User: An arginine on one of the target's strands sits in the middle of this site. The target is a universal stress protein from Arthrobacter, possibly a single domain of it, and the binder is a nanobody.

Target sequence: MNNDDGARRPLVLVGVDGSPHAHHALREARRFAGLLGCDIEVLTAWQYPLMVEPTAAYQWNPADDARELLQASVRDVFGSEEPTGVARTIQQGQAAHLLIEASRHAELLVVGCRGHGGFAGLLLGSVSSAVAAHAHCSVLITHIEHVS

Starting nanobody: QVQLQESGGGLVQAGGSLRLSCAASGRTSSILAMGWFRQAPGKEREFVAAITLFSGSTKYVDSVKGRFTISRDNSKNTVYLEMNSLKPEDTAVYYCGASGTDSWKRIARGYLNYWGQGTQVTVSS

Here is the predicted structure of the unmutated complex.
């Protein structure tokens, strides 16, 4: 009922790129937000490739991809198209930079240890490393246990 | 790379009505919310109303609740502000804003990515 005071609730920020690591991070963000009484903001970054221009034959829009990926992730984790207390952000830019800036307004930033193209043997991807070094709030880096 | 064009402003008598429109063009799939802000002479820009494009949820500043209604067209590229029971204190330049977030915390504080040029609304006594 008191929608005008929604800005006062603490916030858990989570970066999502559609990878299994990001989906696990989103599940953990849900769990911690529930325990801490926080709202959640789910952020997906997108960019046009700087060296490629769309041609008349191909009308590619990475913002559409980011929007669909973000909504699919929210639906998958929360079981609902419109979960209470969950805000969505798609934004043009480098993921680490956007997350670091958005962390100024969050109590906790949650990211997976790797992103979409993570390699076995790497401890952290470039986003999680940069966020750990530069975020303006506490950072939770989540790990998926190996299953094999 | 989103362009916003407001229309529908003008002069109206107190108690009257106006309908503002804001059409978005360009990279509109990057927008998750659109809304209206206003700035009276000598004052800071203040939030009026917004609508999220994913769910259609709306929020209003208290001074306009029950008098103003924000809505969108089927394409989600145009939003409207129906302003009824207008008062002289509603006189301002009204700006359309668009954002890549549906976070009410960011929207209400005017943290939006794109802005229109504004349309004047004048309510005479």
């Amino acid at each position: 009922m008191n929608n005008d005071d929604g800005a006062r609730r603490p916030l858990v920020l989570v970066g999502v790129d559609g990878s299994p690591h990001a989906h696990h991070a989103l599940r953990e963000a849900r769990r911690f937000a529930g325990l801490l009484g926080c709202d959640i903001e789910v952020l997906t970054a997108w960019q046009y490739p700087l060296m490629v221009e769309p041609t008349a034959a191909y009308q590619w829009n990475p913002a559409d991809d980011a929007r669909e990926l973000l909504q699919a992730s929210v639906r998958d984790v929360f079981g609902s198209e419109e979960p209470t207390g969950v805000a969505r952000t798609i934004q043009q830019g480098q993921a680490a930079h956007l997350l670091i800036e958005a962390s100024r307004h969050a109590e906790l930033l949650v990211v997976g240890c790797r992103g979409h193209g993570g390699f076995a043997g790497l401890l952290l991807g470039s986003v999680s490393s940069a966020v750990a070094a530069h975020a303006h709030c506490s950072v939770l880096i989540t790990h998926i246990e190996h299953v094999s | 790379q989103v362009q916003l064009q407001e229309s529908g402003g003008g002069l109206v008598q107190a108690g009257g009505s106006l309908r503002l429109s804001c059409a978005a063009s360009g990279r509109t799939s990057s927008i998750l919310a659109m809304g209206w802000f206003r700035q009276a002479p000598g004052k800071e820009r203040e939030f009026v109303a917004a609508i999220t494009l994913f769910s259609g949820s709306t929020k209003y500043v208290d001074s306009v609740k029950g008098r103003f209604t924000i809505s969108r067209d089927n394409s989600k590229n145009t939003v409207y502000l129906e302003m009824n029971s207008l008062k002289p204190e509603d006189t301002a330049v009204y700006y359309c804003g668009a954002s890549g977030t549906d976070s009410w915390k960011r929207i209400a504080r005017g943290y939006l990515n794109y802005w229109g040029q504004g349309t004047q609304v004048t309510v005479s006594s």

How do the two meet?

Reply: That arginine is the target's R88. The binder's CDR3 runs along its strand, CDR1 and CDR2 lie against the strand and a neighbouring helix, and the binder's R106 reaches the target's E41. Numbering is sequential along each chain, with no antibody scheme. Every structure and outcome here is computed, and none has been tested experimentally.

User: What does L32M do in the binder's CDR1?

Reply: Computed binding goes down. L32 rests against the target's R88, T89 and I90, whereas with methionine the model cannot place the binder reliably. Both side chains are hydrophobic, so the compact, branched shape of leucine may be what suits this spot. The starting design remains the running best.

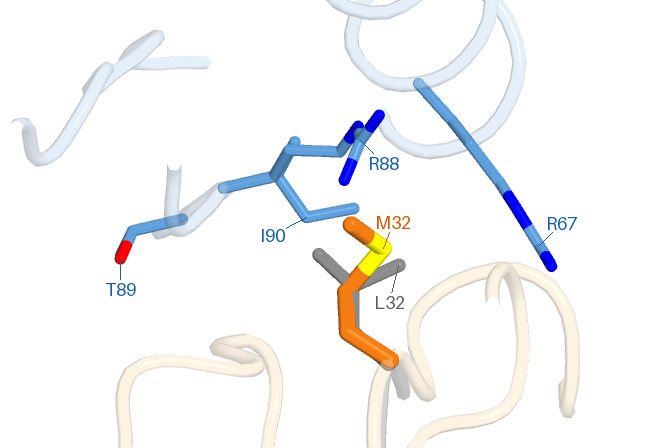
L32M beside the target's R67, R88, T89 and I90, with the old side chain gray, the new one orange and target residues blue. Dashes in these pictures mark polar contacts in a single prediction; the text goes by what most predictions agree on, which may be fewer bonds.

User: What about D102Y, in CDR3?

Reply: This design is far less likely to bind, by the model. The binder's D102 lies against the target's R88, hydrogen bonds to its backbone and forms a salt bridge with its side chain. Tyrosine yields no dependable pose. It removes the negative charge and adds a bulky ring, and either could be responsible.

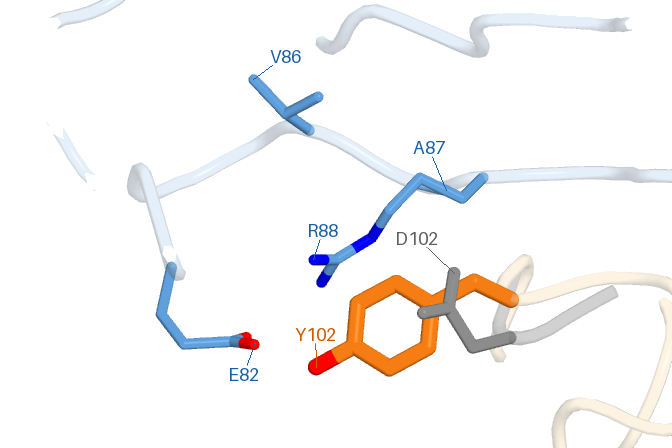
D102Y overlaid on the earlier pose, with the target's E82, V86, A87 and R88.

User: And F54Y, in CDR2?

Reply: Computed binding holds about level, so the running best stands. F54 sits against the target's Q71 and R88, while tyrosine only grazes R67 and E82. Elsewhere, the binder's K105 gains a salt bridge to the target's D39, which may offset the lost packing.

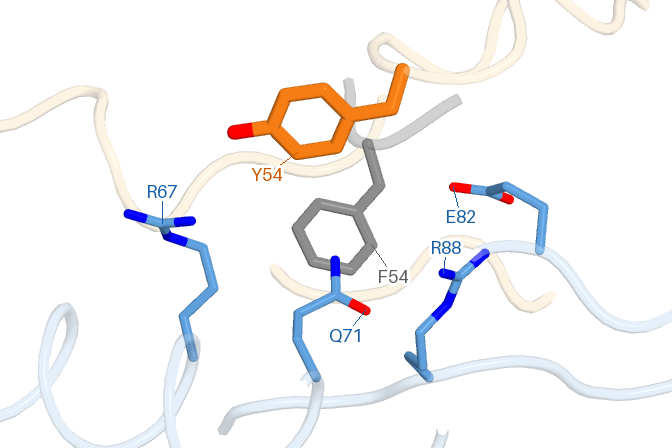
F54Y among the target's R67, Q71, E82 and R88.

User: How does D102E fare?

Reply: It is about as likely to bind, by the model, and is not kept. Glutamate preserves the salt bridge and backbone hydrogen bonds to the target's R88 and also touches A87. The binder's S29 and I31 gain backbone hydrogen bonds to the target's R67, while its T101 loses one to R88. An acid one carbon longer seems to fit, with small adjustments around it.

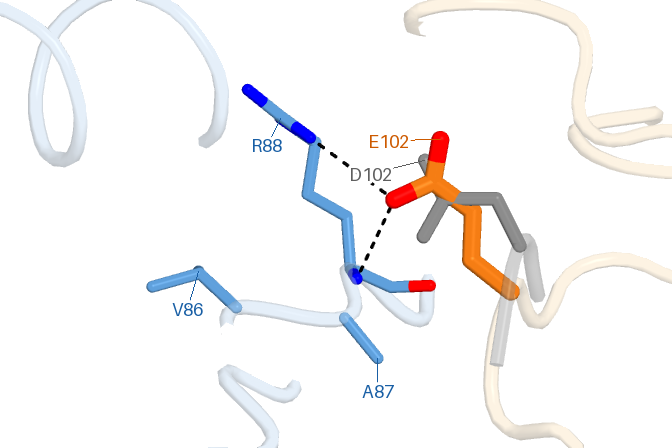
D102E next to the target's V86, A87 and R88.

User: What happens with D102G?

Reply: Computed binding goes down sharply. Aspartate's contacts with the target's R88 give way to an uncertain pose. Glycine cannot crowd anything, so bulk is not the only hazard here. Losing the charge probably matters, and a more flexible loop may add to the cost.

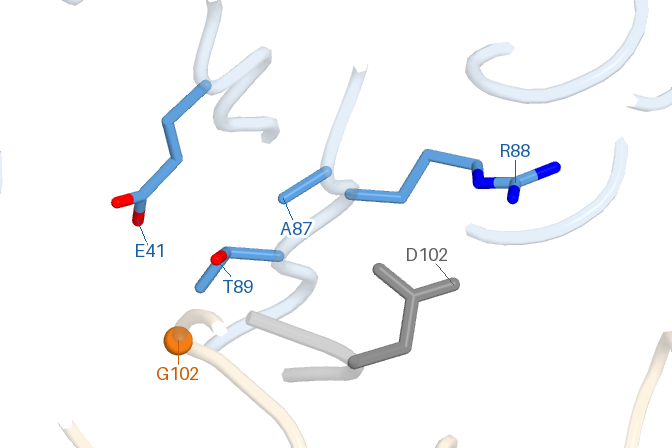
D102G overlaid on the earlier pose, with the target's E41, A87, R88 and T89.

User: What of R106I, further along CDR3?

Reply: By the model, the design is less likely to bind. The binder's R106 lies against the target's E41 and forms a salt bridge with it. Isoleucine, shorter and uncharged, makes no lasting contact with the target and offers nothing to a carboxylate.

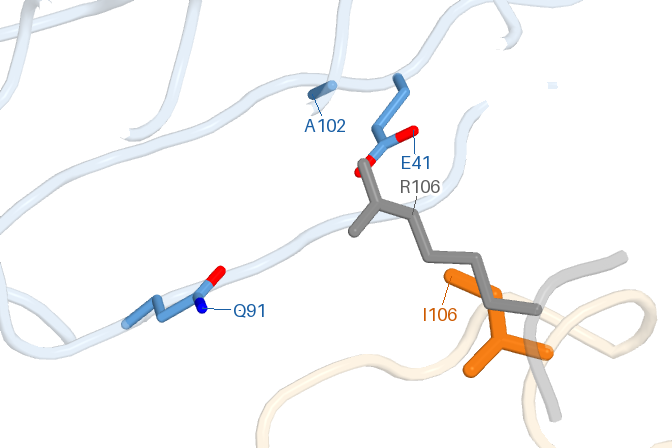
R106I with the target's E41, Q91 and A102.

User: Where does F54A lead?

Reply: Computed binding goes down. The phenyl ring covers parts of the target's Q71 and R88, but alanine just brushes E82. Long polar side chains have carbon-rich stems that a ring can lie against, and a methyl group is probably too small to do the same.

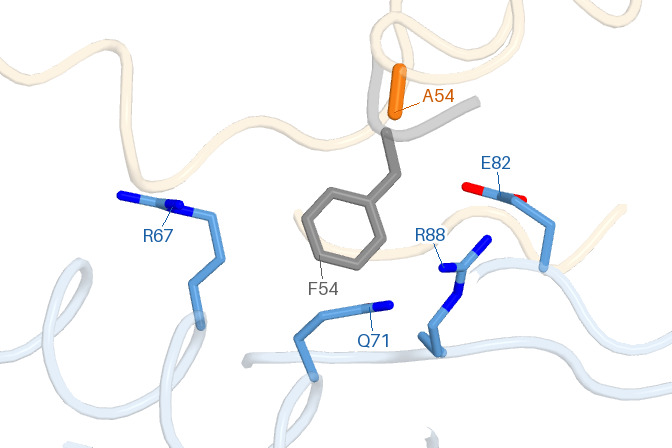
F54A with the target's R67, Q71, E82 and R88.

User: And S29G, in CDR1?

Reply: Computed binding goes up, and this design becomes the running best. Serine hydrogen bonds to the target's N61 and D64 and rests against D64. Glycine gives up those contacts and makes a backbone hydrogen bond to R67, while the binder's R27 settles against the target's N61. Glycine may let the loop adopt a better-fitting shape, and the serine's hydrogen bonds, which compete with water, may have been worth little.

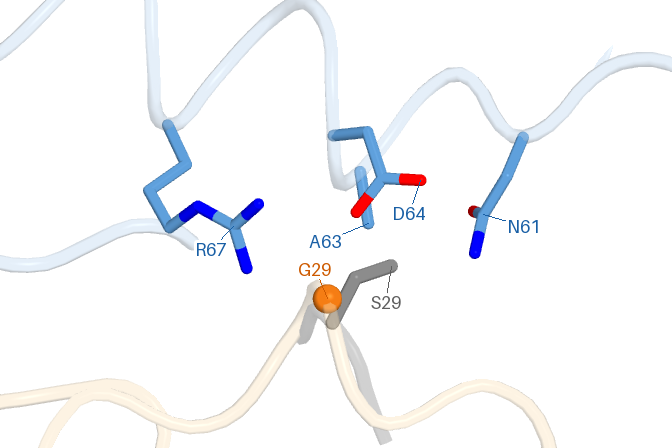
S29G near the target's N61, A63, D64 and R67.

User: What does D102Y do with G29 in place?

Reply: Once more, computed binding goes down steeply. The salt bridge and hydrogen bonds from the binder's D102 to the target's R88 are replaced by no trustworthy pose. The altered CDR1 does not make up for it.

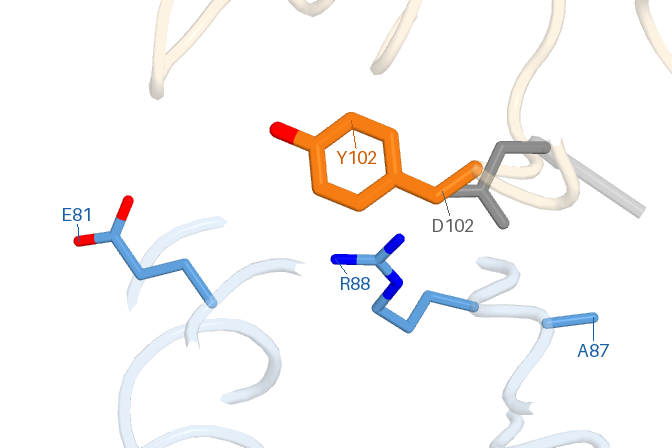
D102Y with the target's E81, A87 and R88.

User: How about D102I?

Reply: The model rates it much less likely to bind. Where aspartate holds the target's R88, isoleucine leaves the binder's placement unresolved. Branched residues generally suit strand-like backbones, yet that is not enough here. Tyrosine, glycine and isoleucine differ widely in size but all lack the charge that glutamate keeps, which points to the salt bridge.

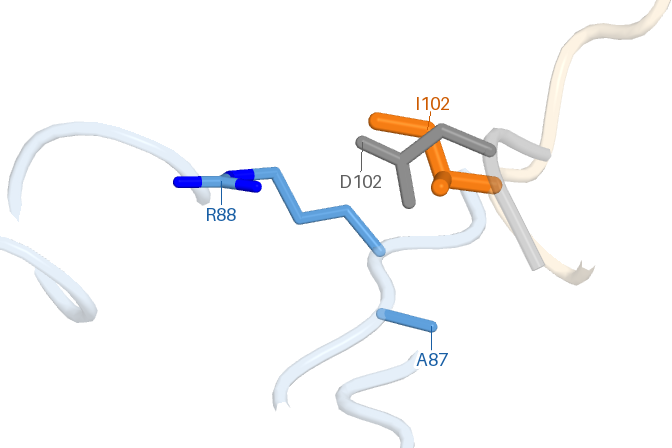
D102I overlaid on the earlier pose, with the target's A87 and R88.

User: What comes of F54D?

Reply: Computed binding goes down a long way. In the running best, F54 nestles against the target's R67, Q71 and R88. Aspartate trades all that for a salt bridge to R88. That arginine already has a partner in the binder's D102, and the target's acidic E82 is nearby, so another acid may bring too little to repay the loss of the ring.

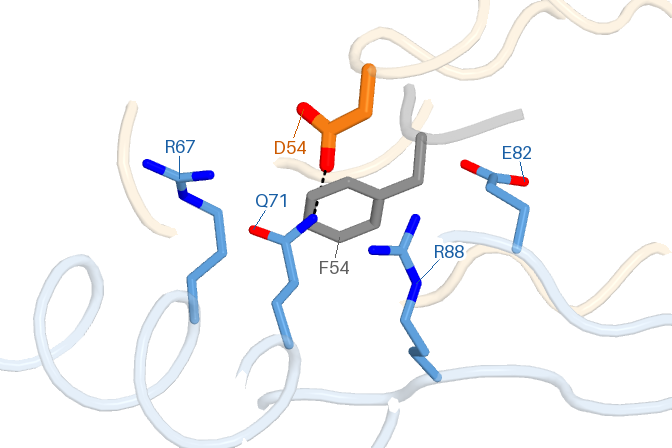
F54D among the target's R67, Q71, E82 and R88.

User: And next door, S55P?

Reply: This design is far less likely to bind, by the model. Proline touches the target's E82 just as serine does, but the binder's F54 comes away from the target's R88, and its R27 from N61. Proline restricts the backbone and lacks an amide hydrogen, so it plausibly reshapes CDR2 and shifts the neighbouring ring.

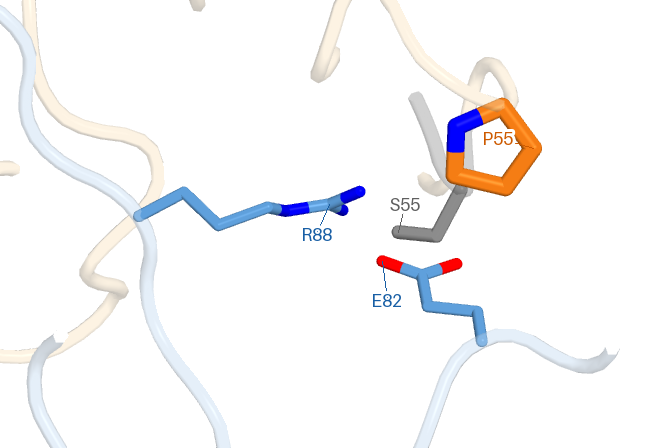
S55P with the target's E82 and R88.

User: What does R106L give?

Reply: Computed binding goes down. Arginine's salt bridge to the target's E41 disappears, and leucine finds no stable contact of its own. The backbone hydrogen bond from the binder's G29 to the target's R67 is also lost. As with isoleucine, a hydrophobic side chain seems a poor match for this acidic spot.

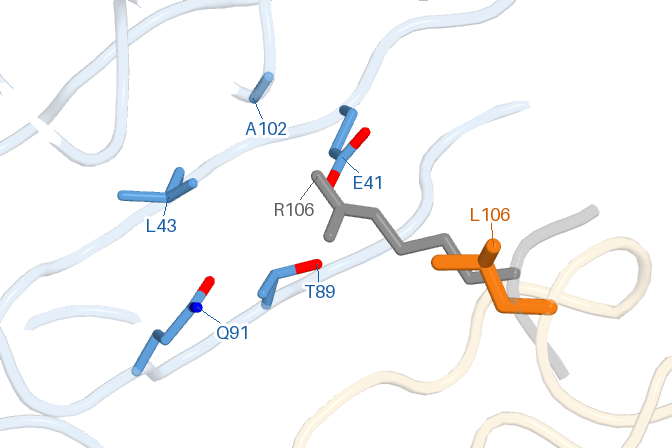
R106L with the target's E41, L43, T89, Q91 and A102.

User: And R106K?

Reply: It is more likely to bind, by the model, and takes over as the running best, with G29 retained. Lysine forms a salt bridge with the target's E41, as arginine does, while the binder's R27 loses its contact with the target's N61. The retained charge fits the pattern at this position, but the contacts do not explain lysine's advantage.

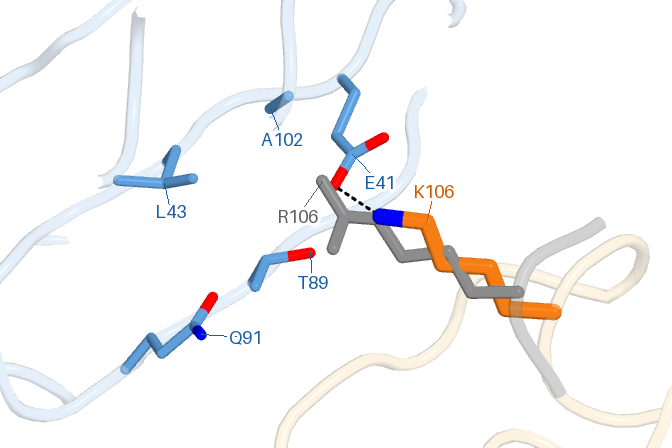
R106K with the target's E41, L43, T89, Q91 and A102.

User: What about L32F?

Reply: Computed binding goes down heavily. In the running best, the binder's L32 fits among the target's R67, R88, T89 and I90, and phenylalanine leaves the model without a settled pose. Together with methionine, this suggests a snug space that accepts a longer or wider side chain poorly.

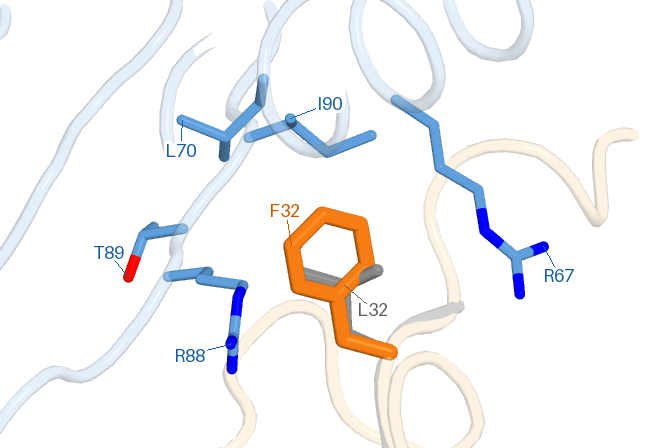
L32F beside the target's R67, L70, R88, T89 and I90.

User: Which design is best overall?

Reply: The one carrying S29G and R106K. By the model it is far more likely to bind than the start, though its predicted interface is only moderately confident.

Final nanobody: QVQLQESGGGLVQAGGSLRLSCAASGRTGSILAMGWFRQAPGKEREFVAAITLFSGSTKYVDSVKGRFTISRDNSKNTVYLEMNSLKPEDTAVYYCGASGTDSWKKIARGYLNYWGQGTQVTVSS

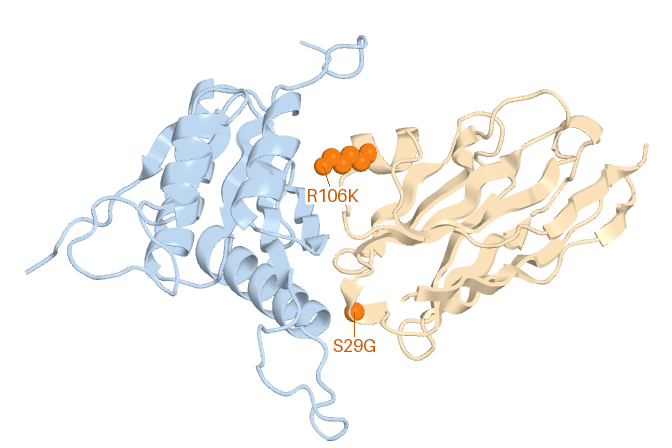
The whole final complex, with the target pale blue, the binder pale orange and the side chains that differ from the start as orange spheres.

User: So what does this target want from a binder?

Reply: The predictions favor a CDR3 that pairs with the target's strand, through backbone hydrogen bonds from binder G100 to target I90 and from binder D102 to target R88, supported by the binder's T101 against T89. Binder position 102 calls for an acid, aspartate or glutamate, facing R88. Position 106 calls for a positive charge facing the target's E41, with lysine preferred. The binder's K105 also pairs with the target's D39, although no replacement tests it.

In the other binder loops, the predictions favor leucine at 32, an aromatic ring at 54 and glycine over serine at 29, all near the target's R67. They disfavor uncharged residues at 102, aliphatic ones at 106, methionine or phenylalanine at 32, small or acidic side chains at 54, and proline at 55.